Designing a nanobody against ribosomal protein bL20

The target is large ribosomal subunit protein bL20 from Mycolicibacterium smegmatis.

Target sequence: MARVKRALNAQKKRRTVLKASKGYRGQRSRLYRKAKEQQLHSLTYAYRDRRARKGEFRKLWISRINAAARANDITYNRLIQGLKAAGVEVDRKNLAELAVSDPAAFTALVDVARAALPEDVNAPSGEAA

Starting nanobody, numbered sequentially rather than by an antibody scheme: QVQLQESGGGLVQPGGSLRLSCAASGYTSSDAVTNWVRQAPGEGREWVSGIRVGDGKTYYADSVKGRFTIARDNVKNTLYLLMDSLKSDDTAVYYCARIDMYYDSSRIEVYWGQGTQVTVSS

Predicted structure:
Amino acid sequence: MARVKRALNAQKKRRTVLKASKGYRGQRSRLYRKAKEQQLHSLTYAYRDRRARKGEFRKLWISRINAAARANDITYNRLIQGLKAAGVEVDRKNLAELAVSDPAAFTALVDVARAALPEDVNAPSGEAA
Amino acid sequence: QVQLQESGGGLVQPGGSLRLSCAASGYTSSDAVTNWVRQAPGEGREWVSGIRVGDGKTYYADSVKGRFTIARDNVKNTLYLLMDSLKSDDTAVYYCARIDMYYDSSRIEVYWGQGTQVTVSS
């Protein structure tokens, strides 16, 4: 019985592509049922991916605020704490945008936050309190 | 739009006093921080003092504590900086800056005045 190596390779490739690719179609009726079930799971995964991308944008905003805060000799956590103590509402997106669009105003907010903090809040011995 | 106009700058001898004013016109938020920021020749901007509109709490840079007093007249919508015991290091253009917060949108809006020159020299 002659073995067709080319057909074997094509079958392996299709199975691998089906497991790795979402565009795979119509190989077997059992795979059709699996593909429809995985389409429903794929919609769930797409929702999770959008939420993960919101988290990536928040990390970007915090990274921008952190860089701008370091340029003003203050840590991110002290900036947020100081703004709260001064009663300034904190929105990471808008604060990050301010740091880029008007650095002088961002610096004024940093200095208000710094002035609102107790002098020893950043002391190493006070961290556990 | 909010418009800010500073006044009260001038030439003064060391140890002298000045009062700066910043008149605000246009629509303003009740939730704001208004500030004095100065810029000496060839230097970056330095925050001097701030006041929170809502509760009237005041904040000062260490370099001006005990010498400067920030105040606000809510009726006139005018910010003041009372400067005493002036030094040559206080020579700068003084700007007022209003930072408005809008709780319902979490929006921050910033307004700057044109500045007023303060010169402390003998």

Every structure and binding outcome here is a computer prediction, not a measurement.

1. Problem: In the starting binder, our first parent, Lys57 has no steady contact, while Ser106 in CDR3 rests against target Asp91 and hydrogen-bonds through its backbone to target Asn94. What is the call on K57R with S106G: keep, cut or indifferent? Solution: Keep; predicted binding improves greatly, and this candidate becomes the parent. Arg57 in CDR2 hydrogen-bonds to the backbone of target Ala85, and Gly106 retains the Asn94 bond. Arginine's reach or glycine's flexibility could be responsible.

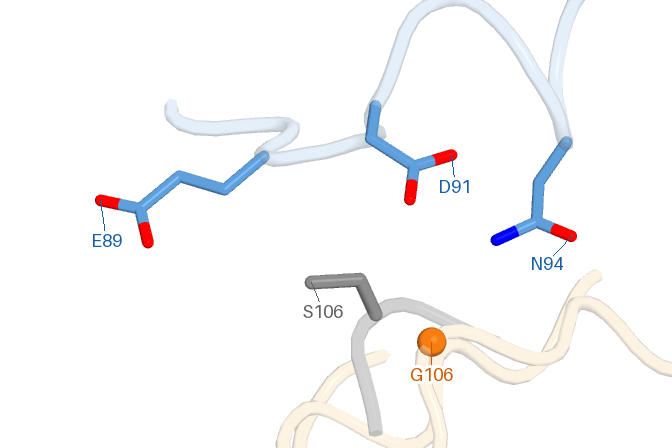
S106G beside target Glu89, Asp91 and Asn94, with the old side chain gray, the new residue orange and the target blue. Only one of the repeated predictions is pictured each time, with dashes for its possible hydrogen bonds; the text counts only contacts that most of the models share.

2. Problem: Binder Val33 and Val110 touch target Val112 and Ala105, respectively. Binder Arg52 hydrogen-bonds to the target backbone at Ala86 and Gly87, and Gly106 to target Asn94. If V33L, R52S, G106Y and V110L are introduced, is binding predicted to drop? Solution: Yes, sharply, so the parent stays. The candidate cannot be placed reliably on the target, which leaves the cause unclear.

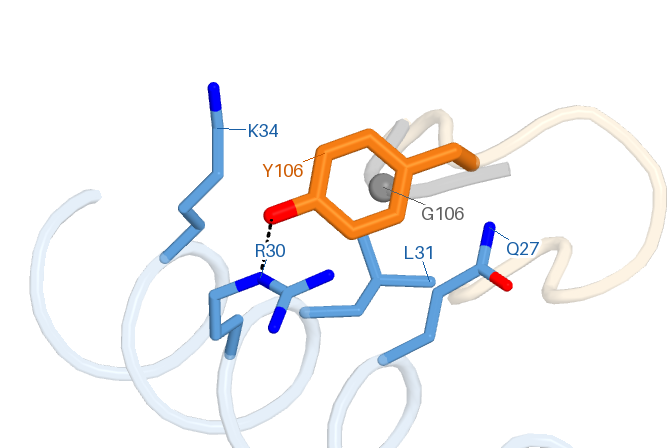
G106Y, with the parent overlaid on the new pose and target Gln27, Arg30, Leu31 and Lys34 drawn.

3. Problem: Binder Asp31 and Asp104 lack stable contacts, and Arg107 only grazes target Asn94. Can D31S, D104R and R107K be regarded as beneficial? Solution: No, they are predicted to be inconsequential and are dropped. Ser31 and Arg104 stay unengaged and Lys107 still grazes Asn94, so the changes may be too peripheral to matter.

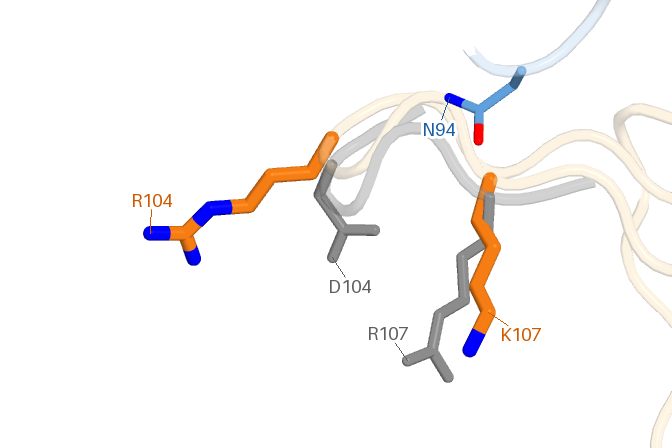
R107K and D104R, shown with target Asn94.

4. Problem: In CDR1, Asp31 has no steady partner and Val33 touches target Val112, while Arg52 in CDR2 holds the target backbone at Ala86 and Gly87. Do D31N, V33I and R52N damage the interface? Solution: No, they are predicted to benefit binding, and all join the parent. Asn31 brushes target Gly87 and Glu89, Ile33 meets target Val88, and Asn52 keeps the Ala86 bond. A slightly larger hydrophobic group beside a compact polar one may suit this edge of the target loop, though no substitution is isolated.

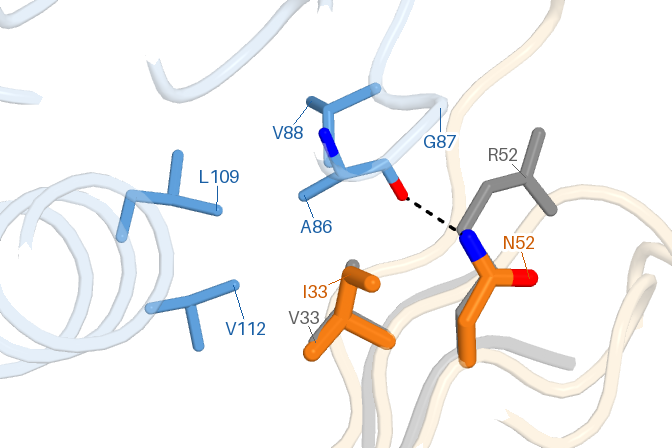
R52N and V33I beside target Ala86, Gly87, Val88, Leu109 and Val112.

5. Problem: Binder Thr34, Gly54 and Asp104, one in each CDR, make no lasting contact. Do T34M, G54N and D104P improve recognition of the target? Solution: No; predicted recognition is about the same, and the parent stands. The new residues remain unengaged. Elsewhere, gains such as a salt bridge from binder Lys65 to target Glu119 may offset the lost bond between binder Gly106 and target Asn94.

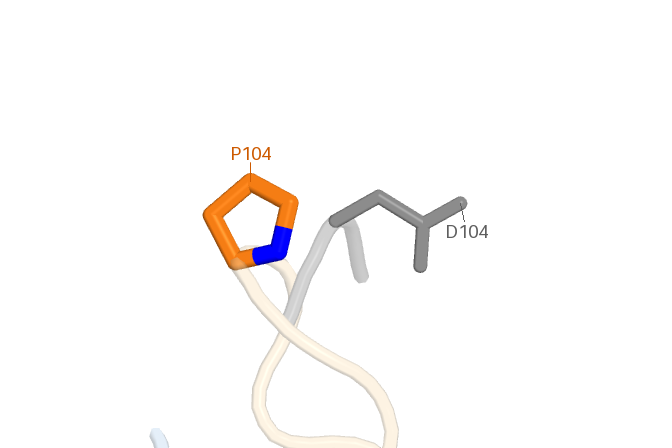
D104P, with no target residue close enough to draw.

6. Problem: Binder Ile33 rests on target Val88, Ser105 skims target Asp91 and Asn94, Gly106 bonds to that same Asn94, and binder Glu109 has no steady partner. Which binds more strongly, the parent or a candidate with I33S, S105R, G106S and E109V? Solution: The parent, by a wide predicted margin. Arg105 gains a salt bridge to target Glu89, but Ser33 gives up Val88, and binder Trp47, Tyr59 and Ile99 each lose some packing. The hydrophobic losses plausibly outweigh the new charge pair.

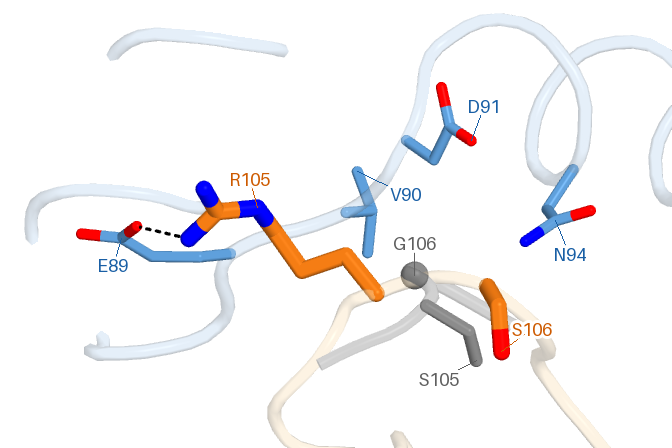
S105R and G106S beside target Glu89, Val90, Asp91 and Asn94.

7. Problem: Binder Thr34, Gly54 and Glu109 have no stable hold on the target. Are T34M, G54N and E109R a keep, a cut or indifferent? Solution: Indifferent; predicted binding is flat, and the parent remains. None of the new residues engages. Target Glu119 pairs with binder Lys65 but also lies near the like-charged binder Asp62, effects that may cancel.

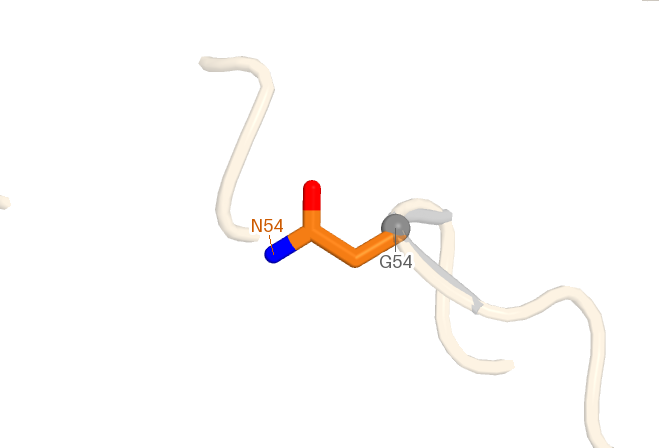
G54N, with no target residue within drawing range.

8. Problem: Binder Asn52 bonds to target Ala86, and Tyr59 in CDR2 covers target Ala86, Val112, Ala115 and Ala116. In CDR3, Ile99 touches target Ala105 and Leu109, and Met101 touches target Val88. With N52M, Y59M, I99L and M101W, is binding expected to fall? Solution: Yes, it is predicted to fall steeply, and the parent is retained. The binder shifts, and although Trp101 bonds to the backbone of target Gly87, Met52 loses the Ala86 bond and Met59 reaches only Val112 and Ala115. Methionine offers neither a hydrogen-bond donor nor a broad ring in its side chain, which may explain part of the loss.

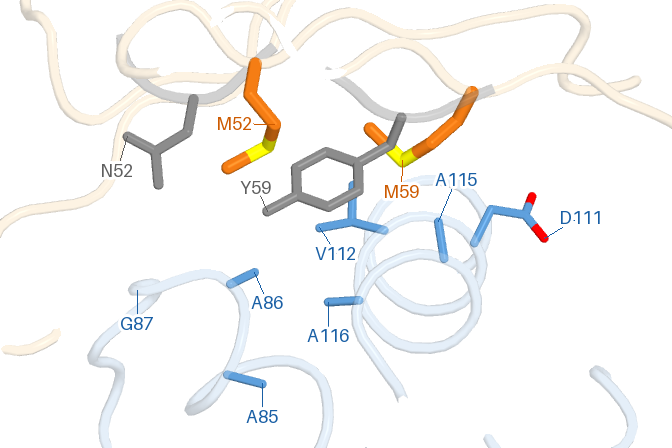
Y59M and N52M near target Ala86, Gly87, Val112, Ala115 and Ala116.

9. Problem: Binder Tyr59 covers that same patch, Arg107 grazes target Asn94, and Ile108 lies against target Val90, Asn94 and Leu98. Are Y59F, R107N and I108T beneficial for engagement? Solution: No, modelled binding hardly moves, so they are not carried forward. Phe59 preserves the tyrosine's contacts, suggesting that the ring matters more than the hydroxyl. Thr108, branched like isoleucine, loses Val90 but still reaches Asn94 and Leu98.

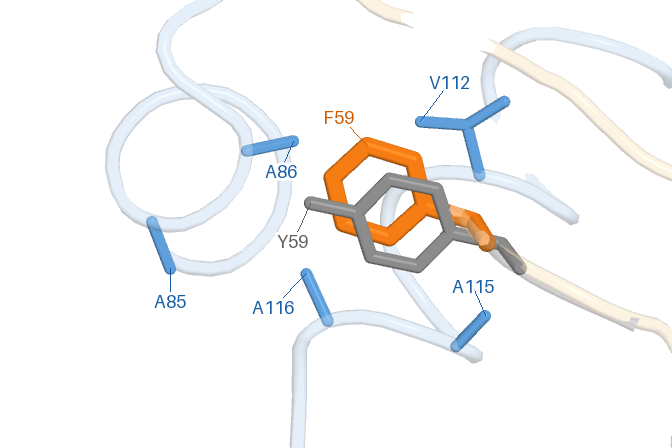
Y59F beside target Ala85, Ala86, Val112, Ala115 and Ala116.

10. Problem: Binder Ser30 and Asp104 are unengaged, Asn52 bonds to target Ala86, and Ser105 skims target Asp91 and Asn94. Do S30D, N52R, D104R and S105R harm the interface? Solution: Yes, predicted binding suffers, and the parent stays. Arg52 bonds to the target backbone at Ala86 and Gly87, and the Arg105 backbone bonds to target Asn94. These contacts do not explain the decline.

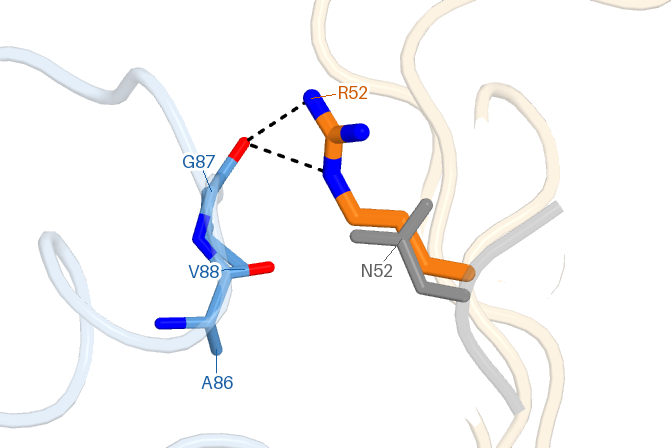
N52R beside target Ala86, Gly87 and Val88.

11. Problem: Binder Ser30, Gly54, Asp104 and Glu109 sit in the CDRs without steady contacts. Do S30D, G54N, D104P and E109R confer better recognition? Solution: Yes, predicted recognition improves, and this candidate becomes the parent. None of the new residues holds the target, but binder Tyr103 gains a hydrogen bond to the backbone of target Glu89. An indirect effect on loop shape is possible. Each substitution also appears in an earlier flat or poorer candidate, so none earns the credit alone.

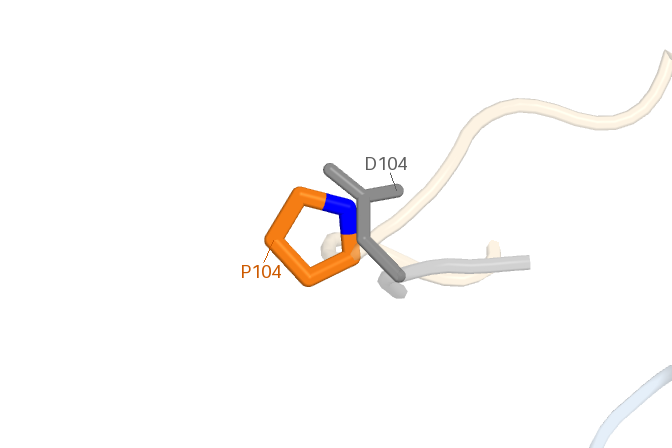
D104P, with no target residue near enough to show.

12. Problem: Binder Ile33 now touches target Val88 and Val112, and Asn52 bonds to the backbone of target Ala86. How does I33M with N52M compare with the parent? Solution: The parent is predicted to bind far more strongly and is kept. Met33 adds target Leu109, but Met52 loses the hydrogen bond, and binder Tyr59, Ile99 and Met101 each shed some packing. The missing bond, or crowding by longer side chains, may be the cause.

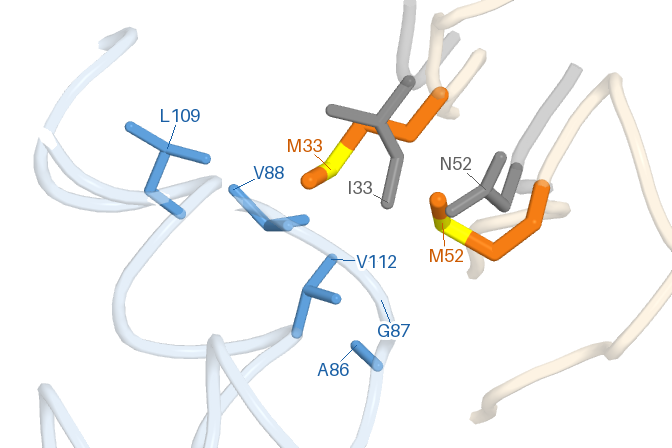
I33M and N52M beside target Ala86, Gly87, Val88, Leu109 and Val112.

13. Problem: Asn35 in CDR1 lightly brushes target Ala108 and Val112, while binder Ile99 sits on target Ala105 and Leu109. Keep, cut or indifferent for N35W with I99L? Solution: Cut; predicted binding worsens. Trp35 presses on target Ala105 and Ala108, while Leu99 retains only Leu109. The bulky ring may disturb an already close fit, or leucine's different branching may suit this helix less well.

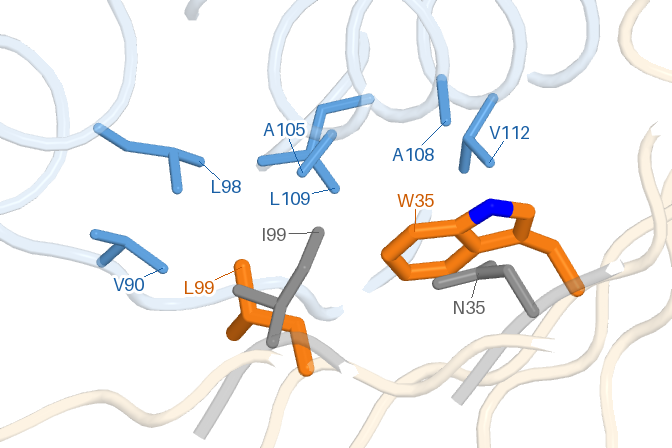
I99L and N35W near target Val90, Leu98, Ala105, Ala108, Leu109 and Val112.

14. Problem: In CDR3, Arg107 grazes target Asn94, and Ile108 contacts target Val90, Asn94 and Leu98. Assuming R107L and I108S are introduced, is binding predicted to drop? Solution: Yes, by a large margin, and the parent stands. Leu107 bonds to Asn94 through its backbone, but Ser108 loses Val90 and Leu98. Since the candidate with Thr108 keeps Leu98 and holds level, serine is probably too small to cover this hydrophobic spot.

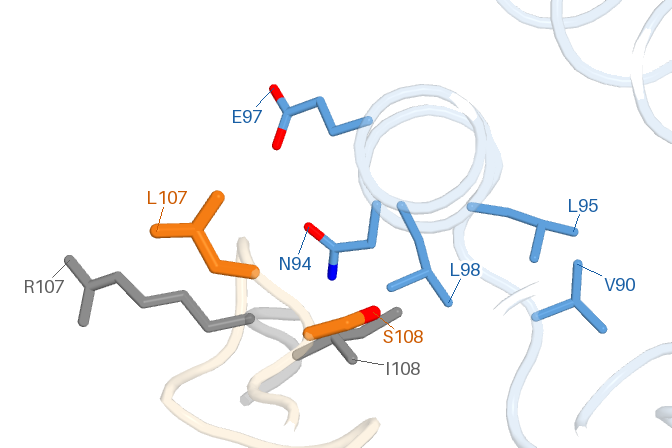
I108S and R107L beside target Val90, Asn94, Leu95, Glu97 and Leu98.

The best design overall is candidate 11, predicted to bind far better than the start, with a confidently modelled interface. It carries S30D, D31N, V33I, R52N, G54N, K57R, D104P, S106G and E109R.

Final sequence: QVQLQESGGGLVQPGGSLRLSCAASGYTSDNAITNWVRQAPGEGREWVSGINVNDGRTYYADSVKGRFTIARDNVKNTLYLLMDSLKSDDTAVYYCARIDMYYPSGRIRVYWGQGTQVTVSS

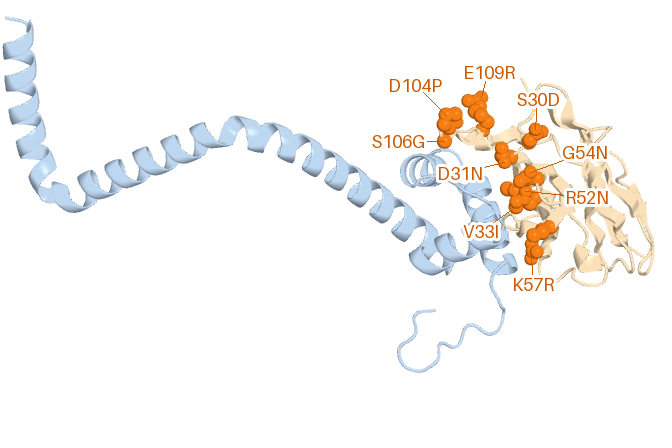
The final complex, with the target pale blue, the binder pale orange and side chains that differ from the start as orange spheres.

The predictions favor a binder that covers the target's alanine-rich helical surface with aromatic and branched hydrophobic side chains. Framework Trp47 and Trp112, never varied here, join Tyr59, Ile99 and Val110 along the target helix from Ala104 to Ala116, and phenylalanine appears acceptable at binder position 59. Binder Ile33, Met101 and Ile108 extend that cover to target Val88, Val90 and Leu98.

Around this core, the favored design hydrogen-bonds through binder Asn52 and Tyr103 to the target backbone at Ala86 and Glu89, and through Gly106 to target Asn94. Binder Arg57 and Gly106 are favored as a pair. The predictions disfavor combinations with serine at binder position 33 or 108, methionine at 52, or tryptophan at 35 with leucine at 99. In these candidates, an extra salt bridge or hydrogen bond does not make up for widespread loss of hydrophobic packing.